The target was a P-II family nitrogen regulatory protein from Oscillospiraceae: MNLNELTVNDSYKLIITIVKKGTASKVVGATKKAGAKGGTILLGRGTAAKNVYLEILGINYDVEKEVILTFVKHEMAEEILQVIVAEAQLNKPGKGISFIVNISKLAGIFHLLKTH

The starting binder was a nanobody, numbered sequentially along its chain: EVQLLESGGGLVQPGGSLRLSCAASGRSFSSLAMGWFRQAPGKGREFVATILRSTRYTYYGDSVKGRFTISRDNSKNTAYLQMNSLRAEDTAVYYCAALTRAGTSGKEPSDYDYWGQGTQVTVSS

Predicted complex (target, then binder):
């Protein structure tokens, strides 16, 4: 990544999705069918008290989580979020959380950011 | 501000096919995700299918997967539900619905802002 060539980013957003272990592949598959280029799955471990997971993050207490990082063009972000909500059933208690993050500047070359 | 009108319902034999249409008027159709729900007598509204506005991503209720197909034609401001391999348990009033908000599943009646009046589908020998 070349930090001397930072660019103002008004074309891409990041969607962060946190779900229980075993769910991420289904979610990534659905987002790809909807036009996203893919996502990065991270394995996570919860260190907060049980009530923090349910009351603040809206997910069940399980130590193991999967975190999906999905880079999408700004015009797709809201519909990709809807796909994620539907496929991971995030409208149900304890299923997880997903949210869109604005990216003010972007540097580096990711396969997901390259379009022909 | 959006008005939805379903058509194409009727009586059909088990194993038959039927295509429902939902014509939208008012606001821009391309900004709407479209869905179908159904209600059998004495039951609540059951999710059938949704098609998203720009990605055209589709998803279905478990009872209709593989038999029903939702589609849309933005040039005609119309959503469609192709129903194949119909069964007696598919008998219901079918409602078209429209959704403008992000962040919902699109699978619950409460997710939808606009509703049609419904069209009756009866599957009977």
């Amino acid at each position: 990544m070349n930090l001397n060539e930072l660019t103002v980013n008004d074309s891409y957003k990041l969607i962060i999705t946190i779900v229980k272990k075993g769910t991420a592949s289904k979610v990534v598959g659905a987002t790809k069918k909807a036009g996203a280029k893919g996502g990065t799955i991270l394995l996570g471990r919860g260190t907060a008290a049980k009530n923090v997971y349910l009351e603040i993050l809206g997910i069940n207490y399980d130590v193991e989580k999967e975190v999906i990082l999905t880079f999408v063009k700004h015009e797709m972000a809201e519909e990709i979020l809807q796909v994620i909500v539907a496929e991971a059933q995030l409208n149900k208690p304890g299923k997880g959380i997903s949210f869109i993050v604005n990216i003010s500047k972007l540097a580096g070359i990711f396969h997901l950011l390259k379009t022909h | 501000e959006v008005q939805l009108l379903e058509s194409g319902g009727g009586l059909v034999q088990p194993g038959g096919s039927l295509r429902l249409s939902c014509a939208a008027s008012g606001r821009s159709f391309s900004s709407l995700a479209m869905g179908w729900f159904r209600q059998a007598p004495g039951k609540g509204r059951e999710f059938v299918a949704t098609i998203l506005r720009s990605t055209r991503y589709t998803y279905y209720g478990d009872s209709v997967k593989g038999r029903f197909t939702i589609s849309r034609d933005n040039s005609k401001n119309t959503a469609y539900l192709q129903m194949n391999s119909l069964r007696a348990e598919d008998t219901a009033v079918y409602y078209c619905a429209a959704l403008t908000r992000a962040g919902t599943s699109g699978k619950e009646p409460s997710d939808y802002d606009y509703w049609g009046q419904g069209t009756q589908v009866t599957v009977s020998s």

Every structure and effect described here came from computation, not measurement.

## Step 1: L52Y/E108N

In the binder, Leu52 of CDR2 rested against target Glu79 and Gln82, while Glu108 of CDR3 grazed target Asn91. For binding, L52Y/E108N was predicted to be strongly detrimental, so the starting design remained the reference, the best design so far. The variant could not be placed reliably on the target. Tyrosine may have been too bulky to fit against the target helix, though the two swaps were not separated.

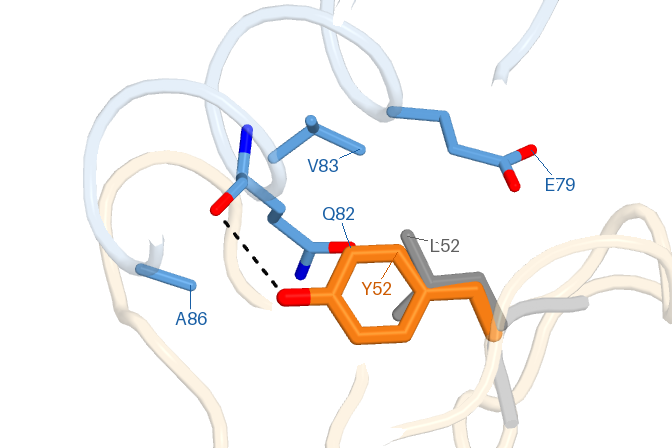
L52Y near target Glu79, Gln82, Val83 and Ala86, with the old side chain gray, the new one orange and target residues blue. Throughout, dashed lines are the polar contacts of just the one model drawn; the text counts only contacts that most of the models share.

## Step 2: R53H/A102Y

Binder Arg53 made a salt bridge and a backbone hydrogen bond with target Glu79, and binder Ala102 touched target Glu78. With R53H/A102Y, the nanobody was predicted to bind more weakly than the reference. Its position was uncertain. Losing the positive charge or crowding Glu78 with a ring could have been responsible.

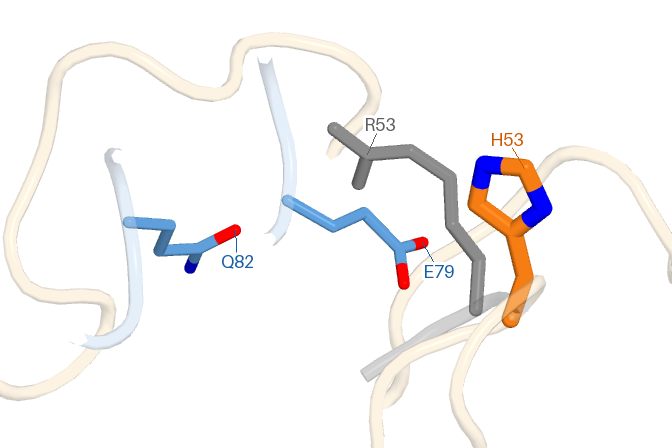
R53H beside target Glu79 and Gln82.

## Step 3: L52N/R101K

This step again replaced the leucine lying against target Glu79 and Gln82, along with binder Arg101, which only brushed that glutamine. Together, the swaps appeared to disfavor predicted binding strongly. No dependable complex emerged. Asparagine is near leucine in size but polar, suggesting that nonpolar packing mattered.

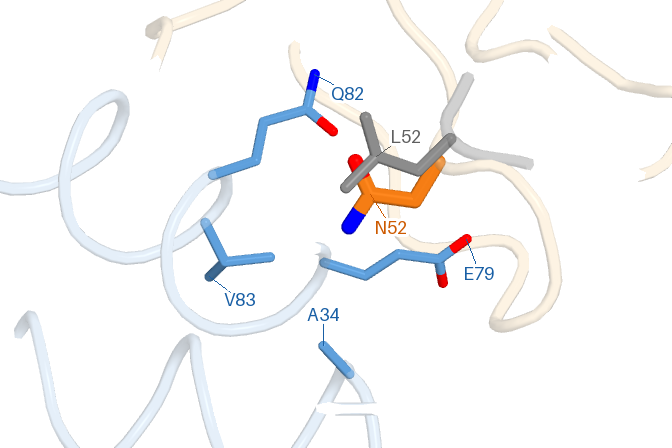
L52N with target Ala34, Glu79, Gln82 and Val83.

## Step 4: L52H/K107E

Binder Leu52 was next swapped alongside Lys107, which lay against target Ala86 and hydrogen-bonded to its backbone. The L52H/K107E variant showed greatly reduced predicted binding. Its contacts could not be assigned. Histidine may have packed poorly, and a glutamate side chain cannot donate a hydrogen bond as lysine can.

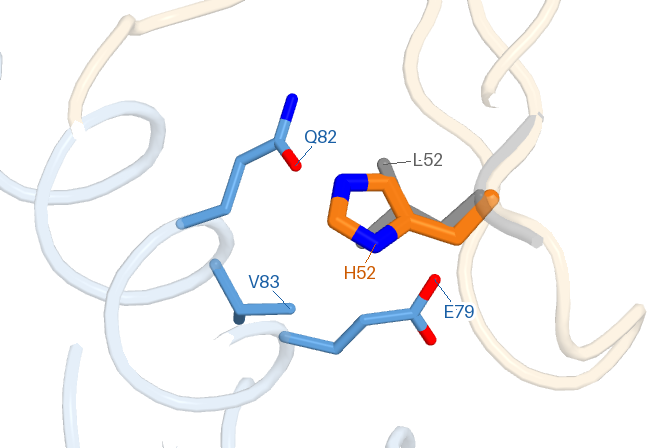
L52H overlaid on the reference pose, near target Glu79, Gln82 and Val83.

## Step 5: L52G

This single swap removed the binder side chain that met target Glu79 and Gln82. For binding, L52G was predicted to be highly detrimental. No clear arrangement resulted, but the loss belonged to position 52 alone. Glycine probably left a gap and loosened the loop.

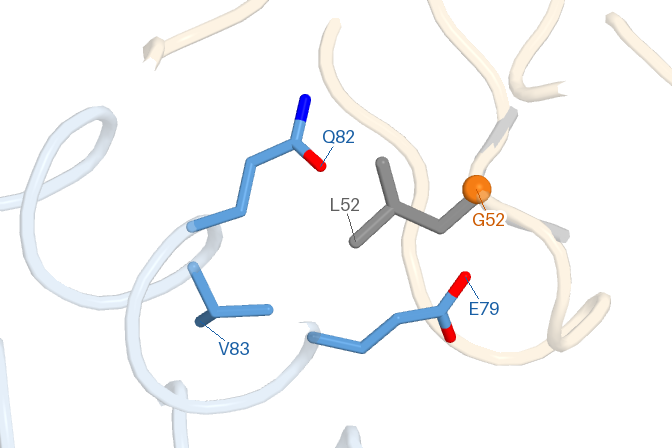
L52G overlaid on the reference pose, near target Glu79, Gln82 and Val83.

## Step 6: S54F/G106N

Binder Ser54 hydrogen-bonded through its backbone to target Glu79, and binder Gly106 scarcely reached target Gln82. With S54F/G106N, the nanobody was expected to bind more weakly than the reference. Its placement was unresolved. The aromatic ring may have fitted badly, or CDR3 may have needed glycine's flexibility.

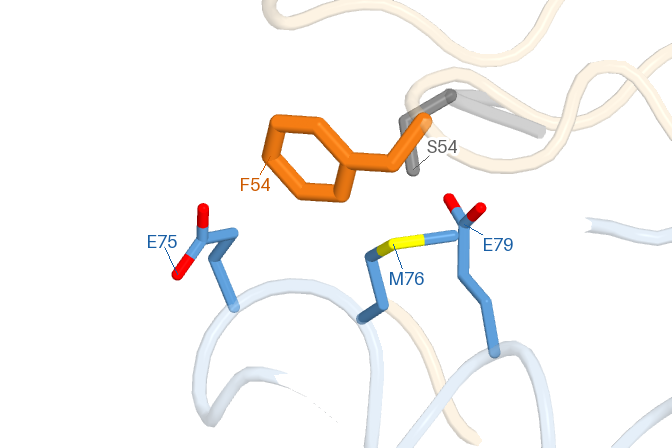
S54F beside target Glu75, Met76 and Glu79.

## Step 7: T55Y/S105A

Binder Thr55 nestled against target Ala34 and Glu79, hydrogen-bonding to the latter through both backbone and side chain. Binder Ser105 touched target Ala86. As a pair, T55Y/S105A appeared to disfavor predicted binding heavily. Without a reliable structure, the likeliest explanation was that tyrosine held its hydroxyl too far out to replace threonine's.

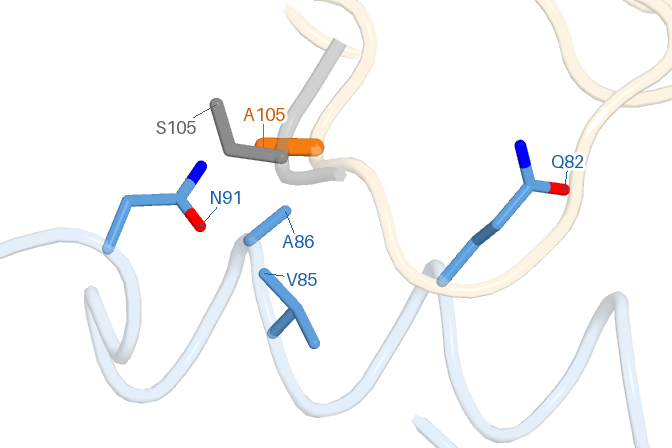
S105A with target Gln82, Val85, Ala86 and Asn91.

## Step 8: T55H/S105F

The same binder residues, Thr55 at target Glu79 and Ser105 at target Ala86, both received rings. The T55H/S105F variant showed sharply reduced predicted binding. It had no trustworthy pose. Both results fitted a need for a small hydrogen-bonding residue at 55, although position 105 changed each time too.

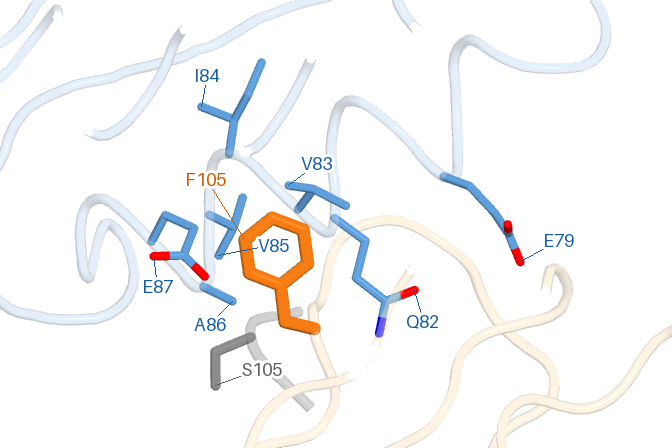
S105F overlaid on the reference pose, near target Glu79 and Gln82 through Glu87.

## Step 9: Y57V/S105L

Binder Tyr57 spanned target Ala30, Lys33, Ala34 and Val83 and hydrogen-bonded to target Glu87. It was swapped together with binder Ser105, the neighbor of target Ala86. For binding, Y57V/S105L was predicted to be very detrimental. The new contacts were uncertain, but valine was probably too short to cover this largely nonpolar patch.

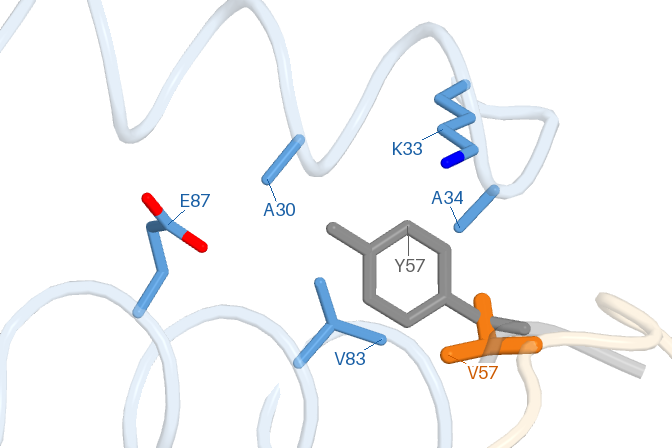
Y57V among target Ala30, Lys33, Ala34, Val83 and Glu87.

## Step 10: Y57N/S105Y

Here the binder's broadly packed Tyr57 became asparagine, and its Ser105 became tyrosine. This nanobody was predicted to bind far more weakly than the reference, still the starting design. It found no convincing position. Loss of the ring at 57 was again a plausible cause, as was bulk at 105.

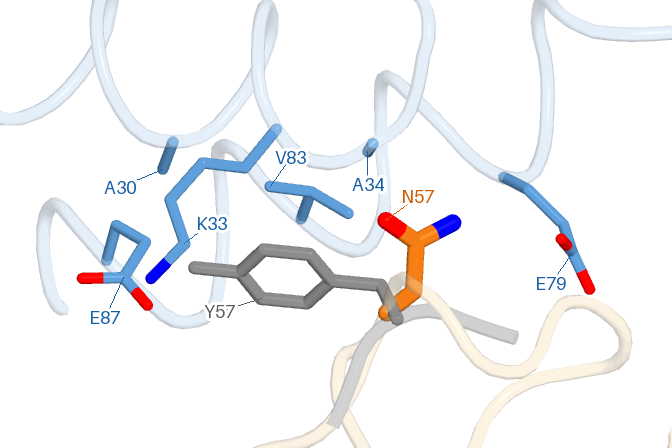
Y57N overlaid on the reference pose, near target Ala30, Lys33, Ala34, Val83 and Glu87.

## Step 11: S54K/K107Y

Binder Ser54 offered only its backbone bond to target Glu79, while binder Lys107 touched and hydrogen-bonded to target Ala86. Taken together, S54K/K107Y appeared to favor predicted binding, and the variant became the reference.

Lys54 kept the backbone bond, leaned against target Glu79 and added a hydrogen bond to the backbone of target Glu75. Tyr107 lay against target Ala86 without lysine's hydrogen bond, and binder Ser105 shifted from target Ala86 to Asn91. The extra contact at 54 may have helped, but neither swap was tested alone.

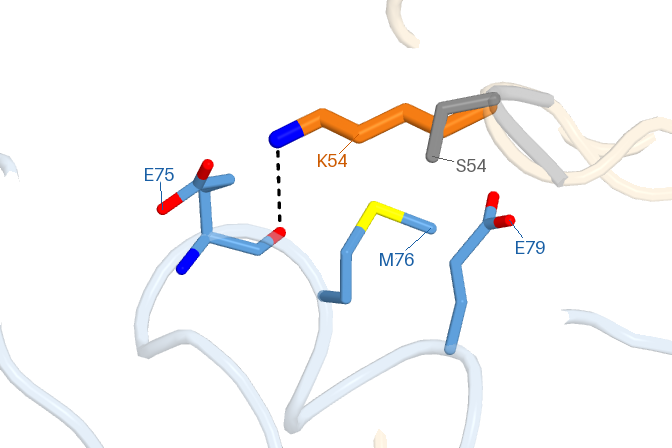
S54K beside target Glu75, Met76 and Glu79.

## Step 12: T104D/Y107I

Binder Thr104 skimmed target Gln82 and Val85, and the new Tyr107 rested on target Ala86. The T104D/Y107I variant showed reduced predicted binding and was dropped.

Asp104 hardly met target Gln82, Ile107 made no lasting contact, and binder Ser105 lost target Asn91. Isoleucine probably lacked the reach of lysine or tyrosine. Aspartate's charge may also have been unwelcome near an acidic helix.

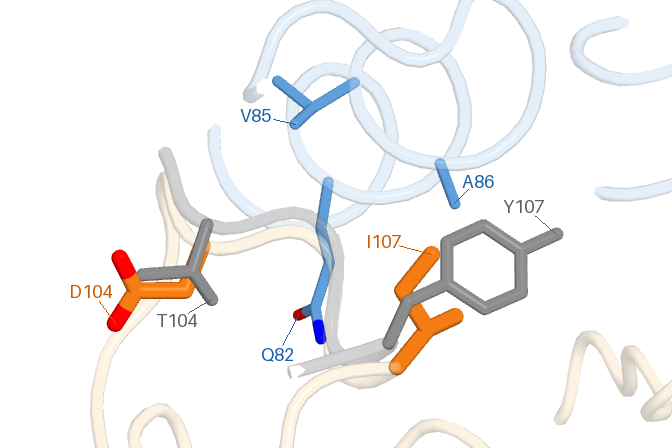
T104D/Y107I with target Gln82, Val85 and Ala86.

## Step 13: R53K/K54I

Binder Arg53 still formed its salt bridge with target Glu79, while binder Lys54 contacted target Glu75 and Glu79. For binding, R53K/K54I was predicted to be beneficial, and both swaps entered the reference.

Both residues kept their backbone bonds to target Glu79, and Ile54 packed against it. However, the salt bridge and packing at 53 disappeared, as did the bond to target Glu75 and the contact between binder Leu52 and target Gln82. The contacts did not explain the gain, but they suggested that the salt bridge was dispensable.

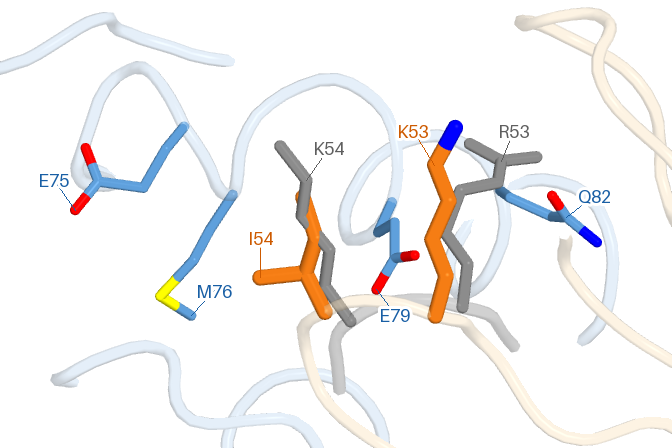
R53K/K54I with target Glu75, Met76, Glu79 and Gln82.

## Step 14: L99Q

Binder Leu99, in CDR3, made only glancing contact with target Gln82. Taken on its own, L99Q appeared to favor predicted binding, and it joined the reference.

Gln99 hydrogen-bonded to target Gln82, and binder Leu52 regained its contact there. Binder Ala102 now reached target Glu79, and binder Tyr107 hydrogen-bonded to the backbone of target Ala86. Giving the target's amide a polar partner probably helped settle the surrounding loops.

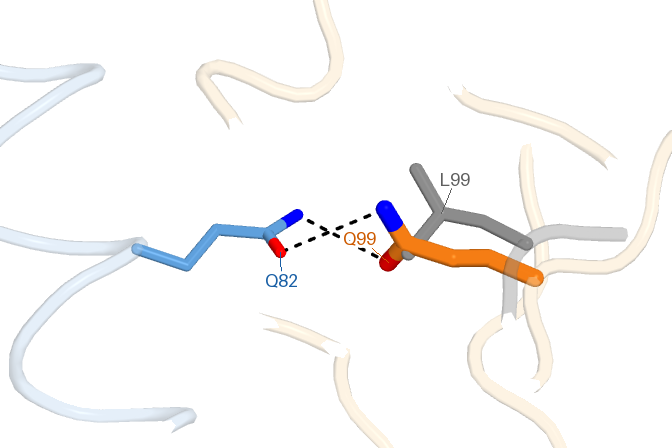
L99Q beside target Gln82.

## Step 15: I54P/Y57N

Binder Ile54 held target Glu79 through packing and a backbone bond, while binder Tyr57 covered target Ala30, Lys33, Ala34 and Val83. The I54P/Y57N variant showed much poorer predicted binding and was discarded. No reliable complex was obtained. Proline lacks the backbone NH needed to bond to a carboxylate, and asparagine cannot match a ring's surface, so either could have contributed.

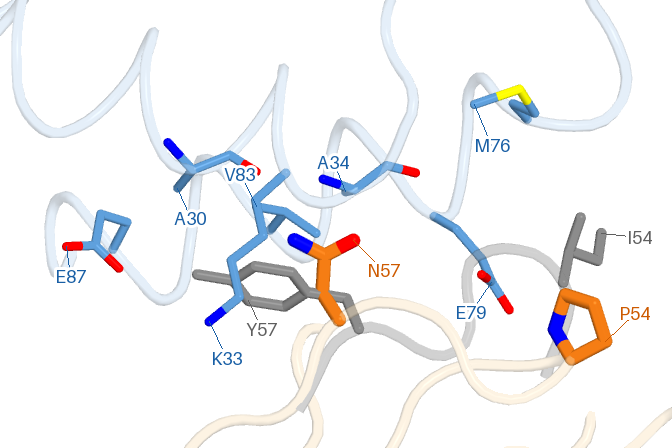
I54P/Y57N overlaid on the reference pose, near target Ala30, Lys33, Ala34, Glu79 and Val83.

## The final design

The best design came from step 14. It carried R53K/S54I/L99Q/K107Y and was predicted to bind far better than the start.

Final sequence: EVQLLESGGGLVQPGGSLRLSCAASGRSFSSLAMGWFRQAPGKGREFVATILKITRYTYYGDSVKGRFTISRDNSKNTAYLQMNSLRAEDTAVYYCAAQTRAGTSGYEPSDYDYWGQGTQVTVSS

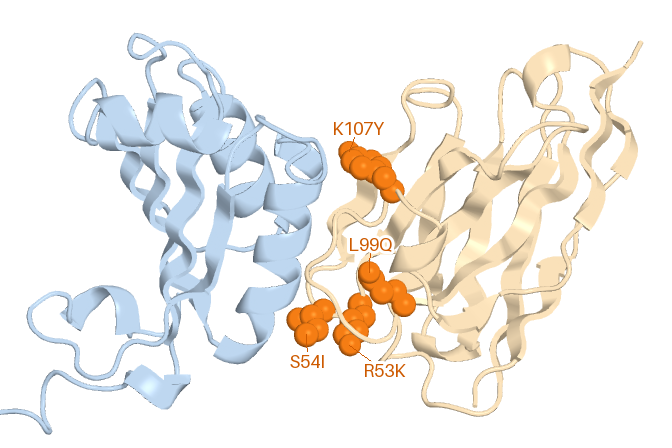
The final complex, with the target pale blue, the binder pale orange and side chains that differ from the start as orange spheres.

The predictions favored a binder whose CDR2 gripped target Glu79 through the backbone of positions 53 to 55. Around that grip they preferred leucine at 52, a small hydroxyl-bearing threonine at 55, and tyrosine at 57 across target Ala30, Lys33, Ala34 and Val83. Of those three, only Leu52 was tested alone. Lysine served at 53, and position 54 accepted lysine or isoleucine.

In CDR3, the predictions favored glutamine at 99 as a hydrogen-bonding partner for target Gln82, and a side chain at 107, such as tyrosine, long enough to reach target Ala86. They argued most strongly against replacing binder Leu52, Thr55 or Tyr57. On the weaker evidence of paired swaps, they also disfavored proline or phenylalanine at 54, bulk at 102 or 105, and acidic residues at 104 or 107.